The target was an acylphosphatase from Hyphomicrobiales, a small enzyme that hydrolyses acyl phosphates.

Target sequence: MSDLLTIHVLIEGRVQGVGYRAWCADEAIARDLSGWVRNLKSGAVEAVFSGNKETVSDMLDAVWHGPRFARVRTVNELDVVEPSNGSFEIRDTA

Starting nanobody (VHH) sequence: EVQLVESGGGLVQPGGSLRLSCAASGFLEFVWGMSWVRQAPGKGLEWVATINYSGTKIDYVDSVKGRFTISRDNAKKSLYLQMNSLRAEDTAVYYCAKGRDRNGYAESRGQGTLVTVSS

Modelled complex:
């Protein structure tokens, strides 16, 4: 089955200090996705989602919405990364 | 870098039909939700329609429901808008865009394609 996808994204806008990472982790876990999310010192949020291709695509649609006080302005692809396994993680700020 | 090129616009009489196309390039993965937006003369951008990657979640602004159909061909990295029963108020420049949520328009838009509906 070649329905797996790993995607690496940069999320910009009003996305820190609004509960974005916790919301993102909850949504990814609910979808059985692997990967991680973290804040960047730039003010952006960086994330990796791994799992079923259609499910990853649905998660990408969800990240535009974010939690109630988030204002996502852009979501752009970053360089390819290795697939993640296991539980979705919140990582330290980089 | 992502590039989107719209085509298929033109002059058409009320009640007529047009099919718009959007050719995408520069995506690493063409798995994003995609939208059509339009800008009428002297007005701001209006969201028209959105389609998710698999085509299973589709939404339209109320004014075009039943008349417009959004579709995509993921193998060709293309997005389409079939416009039937066109009205004068549909006159606008039409753009395709990355993004599914009507509040989260991606800034990646092409040059647009002009649709003019006039007698």
């Amino acid at each position: 089955m070649s329905d797996l996808l790993t995607i690496h994204v940069l999320i910009e806008g009003r996305v820190q200090g609004v509960g974005y990472r916790a919301w993102c982790a909850d949504e990814a876990i609910a979808r059985d996705l692997s990967g991680w999310v973290r804040n960047l010192k730039s003010g952006a949020v960086e994330a990796v989602f791994s799992g079923n291709k259609e499910t990853v695509s649905d998660m990408l649609d969800a990240v535009w919405h974010g939690p109630r006080f988030a204002r996502v302005r852009t979501v752009n692809e970053l360089d390819v990364v290795e697939p993640s396994n296991g539980s979705f993680e919140i990582r330290d700020t980089a | 870098e992502v590039q989107l090129v719209e085509s298929g616009g033109g002059l058409v009489q009320p009640g007529g039909s047009l099919r718009l196309s959007c050719a995408a390039s520069g995506f690493l993965e063409f798995v994003w939700g995609m939208s059509w937006v339009r800008q009428a003369p002297g007005k701001g951008l209006e969201w028209v329609a959105t389609i998710n990657y698999s085509g299973t979640k589709i939404d339209y602004v109320d004014s075009v429901k039943g008349r417009f159909t959004i579709s995509r061909d993921n193998a060709k990295k293309s997005l389409y808008l079939q416009m039937n029963s066109l009205r004068a108020e549909d006159t606008a420049v039409y753009y395709c865009a990355k993004g599914r949520d009507r509040n989260g328009y991606a800034e990646s838009r092409g040059q647009g394609t002009l649709v003019t509906v006039s007698s």

Numbering ran sequentially along each chain, with no antibody scheme. The site on the target combined helical residues (K53, E54, S57, L60, D61, W64) with strand residues (L5, I7, V9 and R71 through E77). In the starting design, binder W32 in CDR1 lay against target I7, V9, L60, V75 and E77, while binder K98 in CDR3 hydrogen-bonded to target N76 and the backbone of V75. All structures and effects on binding were computed, not measured, with each verdict resting on a structure predictor's rating of the interface. Each mutant was built on and compared with the reference, the top-ranked design up to that point.

A106N, in CDR3, was predicted to boost binding and became the reference. Neither the alanine nor the asparagine held a steady contact with the target in this comparison. New contacts appeared elsewhere: binder K57 formed a salt bridge with target D58, and binder K98 and E107 settled against target W64 and R73, respectively. The benefit may have been indirect, arising from how the loop sat.

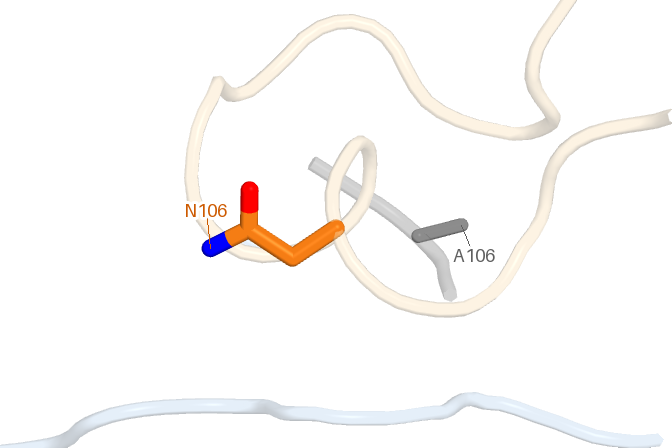
A106N, with the old binder laid onto the new pose and no target residue near enough to draw; close-ups show the old side chain in gray, the new one in orange and any target residues in blue. The close-ups each come from a single predicted structure, whose polar contacts are dashed; the text counts only contacts that most of the models share.

G99W, also in CDR3, had a strongly negative predicted effect and was dropped. The glycine had only grazed target W64, and with tryptophan in its place the nanobody could not be positioned with confidence. There was probably no room for a large ring here, although no reliable contacts were available to confirm that.

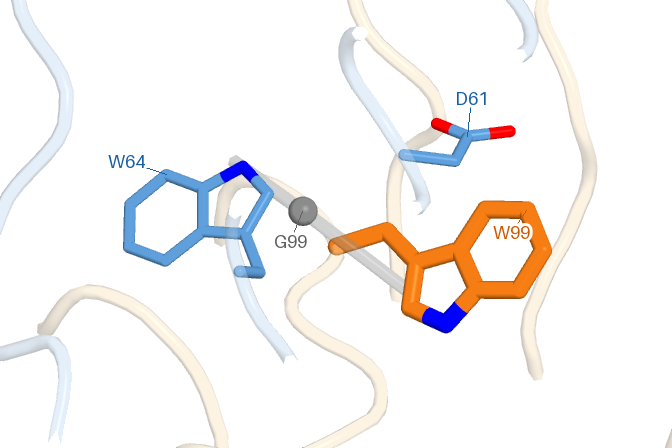
G99W laid onto the earlier design's pose, with target D61 and W64.

The CDR1 mutant G33Y was far inferior by the score, and the reference stood. The backbone of binder G33 had hydrogen-bonded to target D61, whereas the tyrosine mutant yielded no trustworthy pose. A backbone that comes this close to a helix plausibly leaves little space for an aromatic side chain.

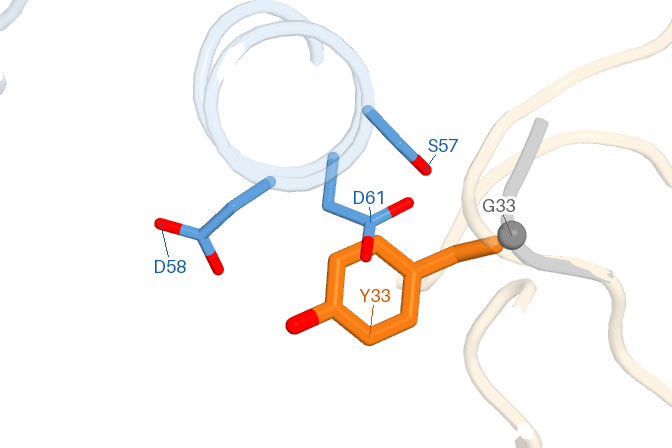
G33Y superimposed on the earlier design's pose, beside target S57, D58 and D61.

L28R, in CDR1, left the modelled interface about as good as before and was not kept. The leucine had rested on target E77 and hydrogen-bonded to it through the backbone. The arginine formed a salt bridge with E77 and lay against both it and target V80. Binder E29 gained a salt bridge to target K53 but lost its backbone hydrogen bond to E77, and binder W32 no longer packed against E77. The gains and losses seemed to cancel.

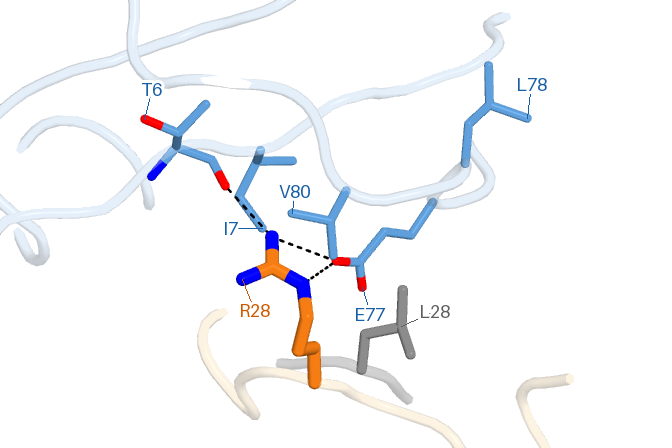
L28R with target T6, I7, E77, L78 and V80.

With the neighbouring substitution F27R, the modelled interface deteriorated sharply, so the phenylalanine stayed. It had made only glancing contact with target E77, and the arginine found no steady partner. The backbone hydrogen bond from binder L28 to target E77 disappeared, as did the salt bridge between binder E107 and target R73. So large an effect from so marginal a contact suggested that F27 helped to shape CDR1.

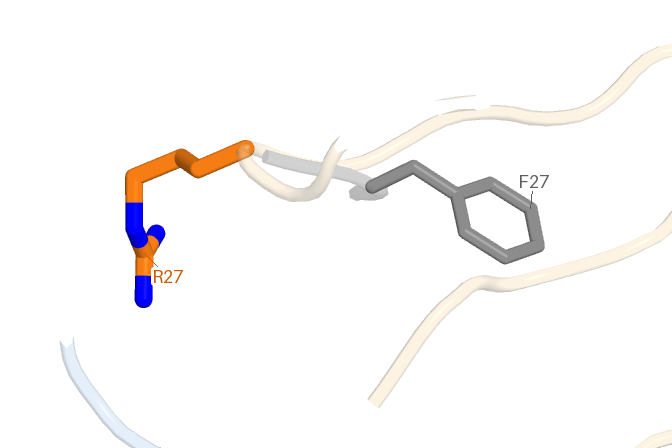
F27R, with the old binder laid onto the new pose and no target residue within drawing range.

The predicted effect of R100H, in CDR3, was neutral, and the reference was unchanged. The arginine had packed against target D61 and formed a salt bridge with it. The histidine kept the packing and also reached target H65, without the salt bridge. Apparently that charge pair was either worth little or easily compensated.

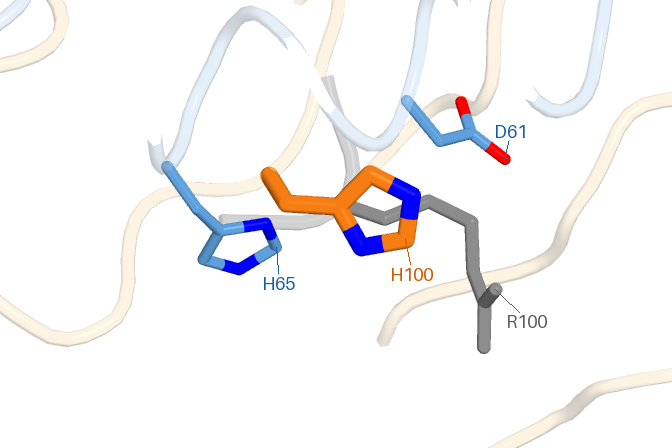
R100H with target D61 and H65.

F27A, in CDR1, was predicted to diminish binding and was set aside. Like the phenylalanine, the alanine just brushed target E77. Binder E107 gained contact with target T74, but binder L28 again lost its backbone hydrogen bond to target E77. Because a long charged residue and a small nonpolar one caused that same loss, the aromatic ring probably helped to hold the adjacent backbone in place.

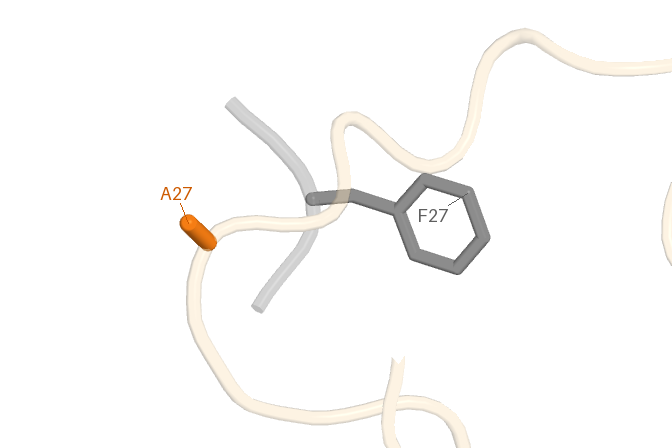
F27A, with the old binder overlaid on the new pose and no target residue close enough to show.

The CDR3 mutant R100V was superior by the score and became the reference, now alongside A106N. It gave up the arginine's packing and salt bridge with target D61 for a faint contact with target W64, so the contacts alone did not explain the gain. A compact, branched side chain may have steadied the loop or suited the nearby tryptophan better than a long, flexible, charged one.

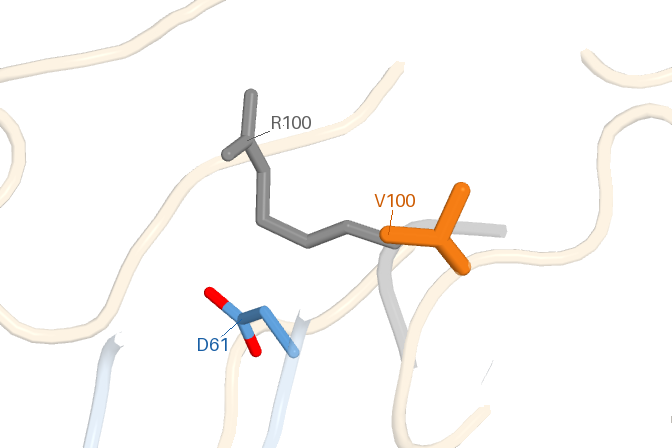
R100V beside target D61.

N106V, in the same loop, had a negative predicted effect and was discarded. In the current reference the asparagine lay against target W64, whereas the valine had no lasting contact. Binder Y105 moved from target R71 to R73, and binder E107 picked up target T74 but lost its backbone-to-backbone hydrogen bond with R73. At target K53, a salt bridge from binder E29 appeared and the packing of binder Y53 vanished. Valine's branching may have disturbed the alignment of CDR3 with the target strand.

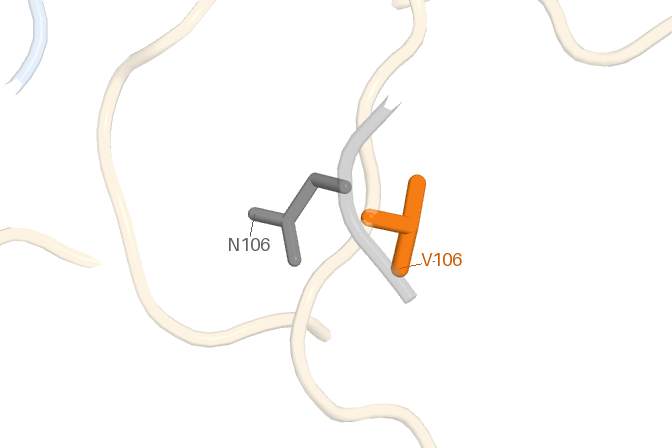
N106V, with the old binder placed on the new pose and no target residue near enough to include.

The modelled interface improved with F30D, in CDR1, and this substitution was carried forward. The phenylalanine had no consistent target contact, and the aspartate came just within reach of target K53. Binder E29 now met target I7, and binder V31 packed against target S57 and L60. In CDR2, binder Y53 lost contact with target K53 and S57, and binder S54 lost its hydrogen bond to target E54. Replacing a hydrophobic ring with an acid near a lysine may have let CDR1 sit closer, outweighing those losses.

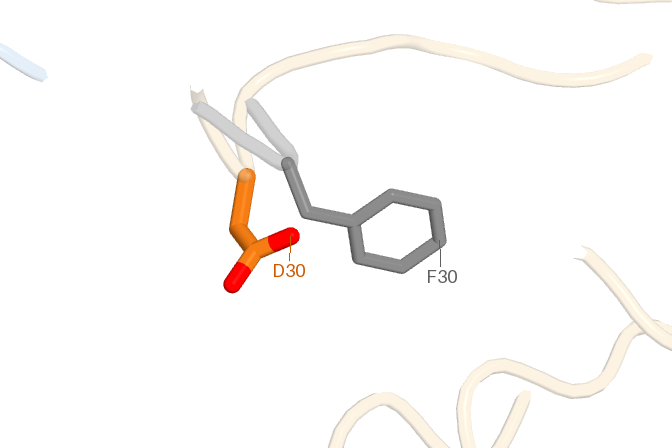
F30D, with no target residue close enough to be drawn.

G99A, in CDR3, was predicted to diminish binding greatly, and the glycine was retained. Where glycine had skimmed target W64, the alanine made a backbone hydrogen bond to it. However, the hydrogen bonds from binder W32 to target E77 and from the binder G33 backbone to target D61 were lost. Even a methyl group at this position seemed enough to unsettle CDR1.

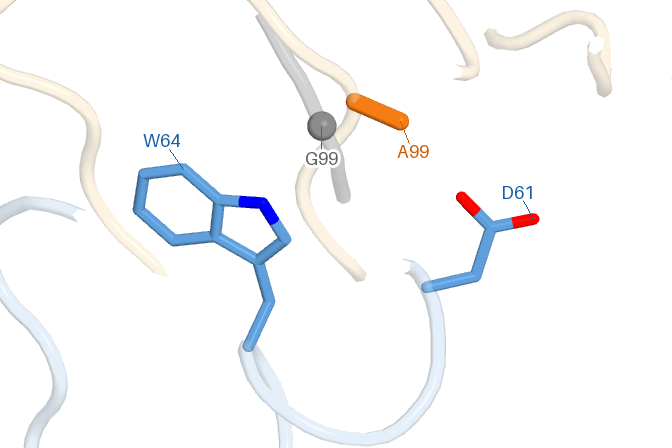
G99A with target D61 and W64.

Y105R, further along CDR3, was inferior by the score and was not adopted. The tyrosine had lain against target R71. The arginine did too, but it brought like charges together, and the backbone hydrogen bond from binder G33 to target D61 was lost. An aromatic ring can stack favorably on a guanidinium group, so exchanging it for a repelling charge was a likely source of the penalty.

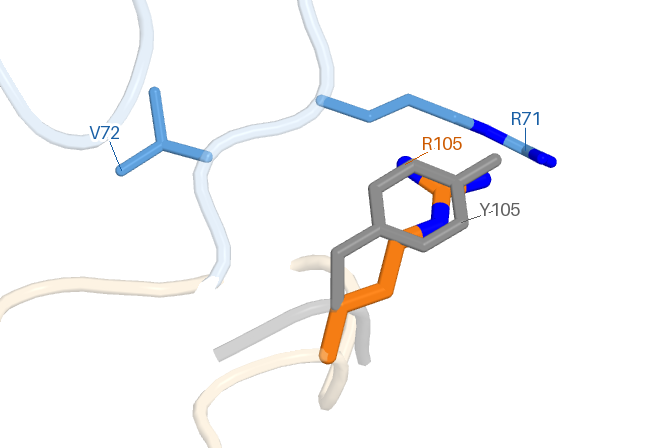
Y105R with target R71 and V72.

For S54R, in CDR2, the predicted effect was strongly negative, leaving the reference in place. The serine had scarcely reached target E54. The arginine formed salt bridges with target E54, D58 and D61 and packed against target S57 and D58, but the nanobody adopted a different pose. The acidic patch may have drawn the arginine in at the expense of the overall fit.

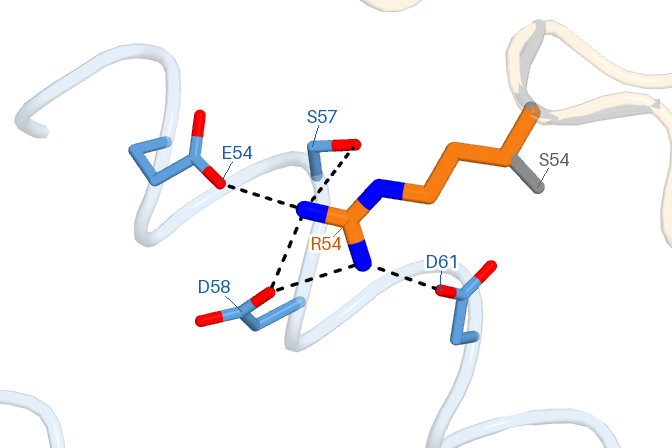
S54R, with the old binder laid onto the new pose, among target E54, S57, D58 and D61.

G33P, in CDR1, made the modelled interface deteriorate severely and was rejected. The proline rested on target D61 but lacked the glycine's backbone hydrogen bond to it, and binder K98 came away from target W64. Proline has no amide hydrogen to donate to a carboxylate. Taken with the tyrosine result, this suggested that the position needed both a free backbone NH and very little bulk.

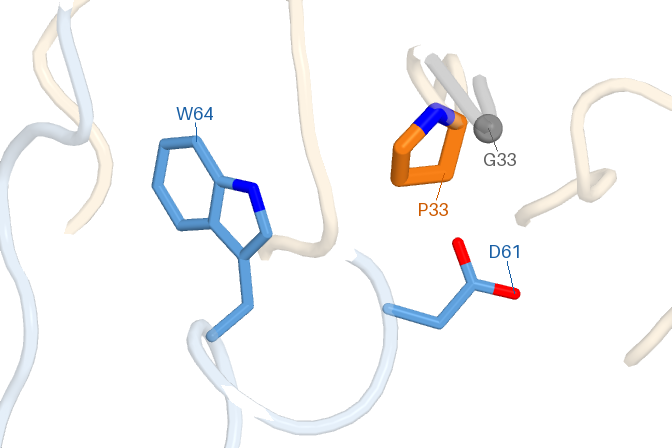
G33P with target D61 and W64.

By the score, the CDR3 mutant G99V was far inferior, and it went no further. The valine touched target W64 as lightly as the glycine had, but the pose shifted. Binder G33 lost its backbone hydrogen bond to target D61, binder K57 its salt bridge to target D58, and binder K98 its packing against W64. The branched side chain appeared to ease the nanobody away from the helix.

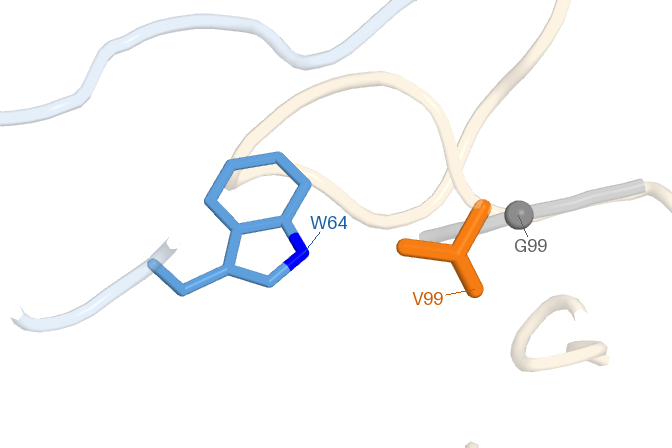
G99V near target W64, with the old binder overlaid on the new pose.

N106D, in CDR3, was predicted to diminish binding, so the asparagine remained. Both side chains packed against target W64. Binder D101 gained a hydrogen bond to target H65, while binder W32 lost its hydrogen bond to target E77 and binder Y105 left target R71. Since aspartate and asparagine are nearly the same shape, the cost probably came from the added charge or the missing amide donor.

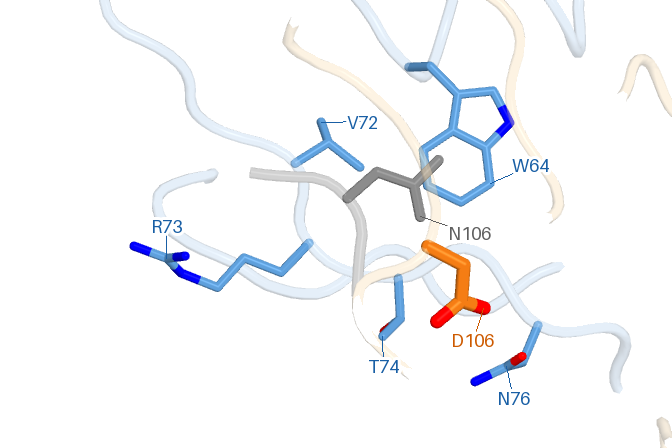
N106D with target W64, V72, R73, T74 and N76.

The CDR3 substitution G99S had a large negative predicted effect and was not retained. Like alanine, serine replaced the glycine's faint contact with a backbone hydrogen bond to target W64. Binder D101 also hydrogen-bonded to target H65, but the bond between the binder G33 backbone and target D61 broke. That loss was shared by alanine, valine and serine, which pointed to a need for glycine's small size or backbone freedom, whatever the polarity of the replacement.

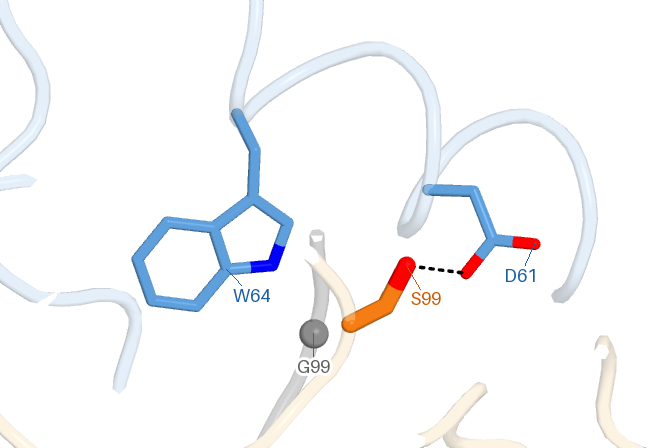
G99S with target D61 and W64.

With E29H, in CDR1, the modelled interface improved, and the mutant became the reference. The glutamate had packed against target L5 and I7 and made a backbone hydrogen bond to target E77, whereas the histidine held no steady contact. Around it, binder D30 formed a salt bridge with target K53, binder Y53 returned to that lysine, and binder W32 reached target W64. Binder V31 lost its packing with target K53 and S57, as did binder K98 with W64. The gain therefore looked indirect: removing an acid from beside hydrophobic residues and target E77 may have let the loop settle more favorably.

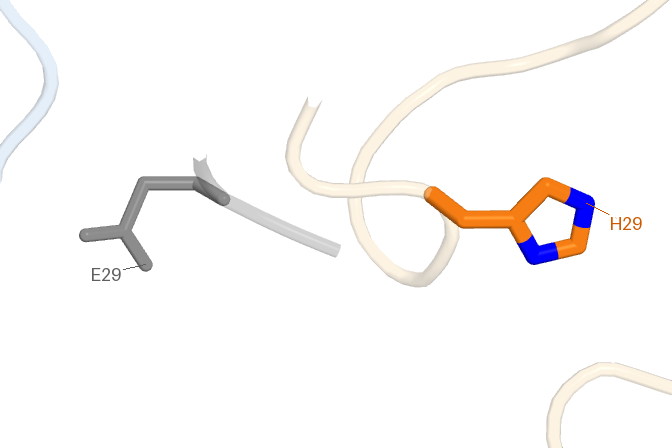
E29H, with the old binder laid onto the new pose and no target residue near enough to appear.

That reference was the best design overall. It carried E29H, F30D, R100V and A106N, was far superior to the start by the score, and had a confidently predicted interface.

Final sequence: EVQLVESGGGLVQPGGSLRLSCAASGFLHDVWGMSWVRQAPGKGLEWVATINYSGTKIDYVDSVKGRFTISRDNAKKSLYLQMNSLRAEDTAVYYCAKGVDRNGYNESRGQGTLVTVSS

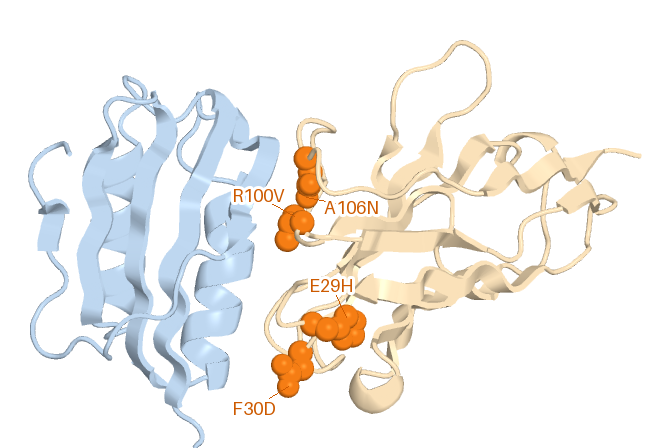
The whole final complex, with the target in pale blue, the binder in pale orange and the side chains that differ from the start as orange spheres.

The predictions favored a binder that spanned the target's helix and strands. Binder W32 covered the hydrophobic patch of target I7, V9, L60, W64 and V75, with binder V31 against target L5 and binder Y53 along the helix. Binder K98 hydrogen-bonded to target V75 and N76, and binder E107 paired with target R73 through both backbone and charge. None of those binder residues was substituted, so their importance was inferred from contacts alone.

Among the binder positions that were varied, the predictions most clearly favored glycine at 33 and 99, apparently to keep the backbone close to target D61. They also favored aromatic rings at 27, probably supporting CDR1, and at 105, against target R71. An aspartate suited position 30, facing target K53, and histidine was preferred to glutamate at 29. Beside target W64, a compact valine did best at 100 and a neutral asparagine at 106, while position 28 accepted either leucine or arginine. The predictions argued against any added bulk at the two glycines, a positive charge next to target R71, and salt bridges gained at the price of the overall pose, as with arginine at binder position 54.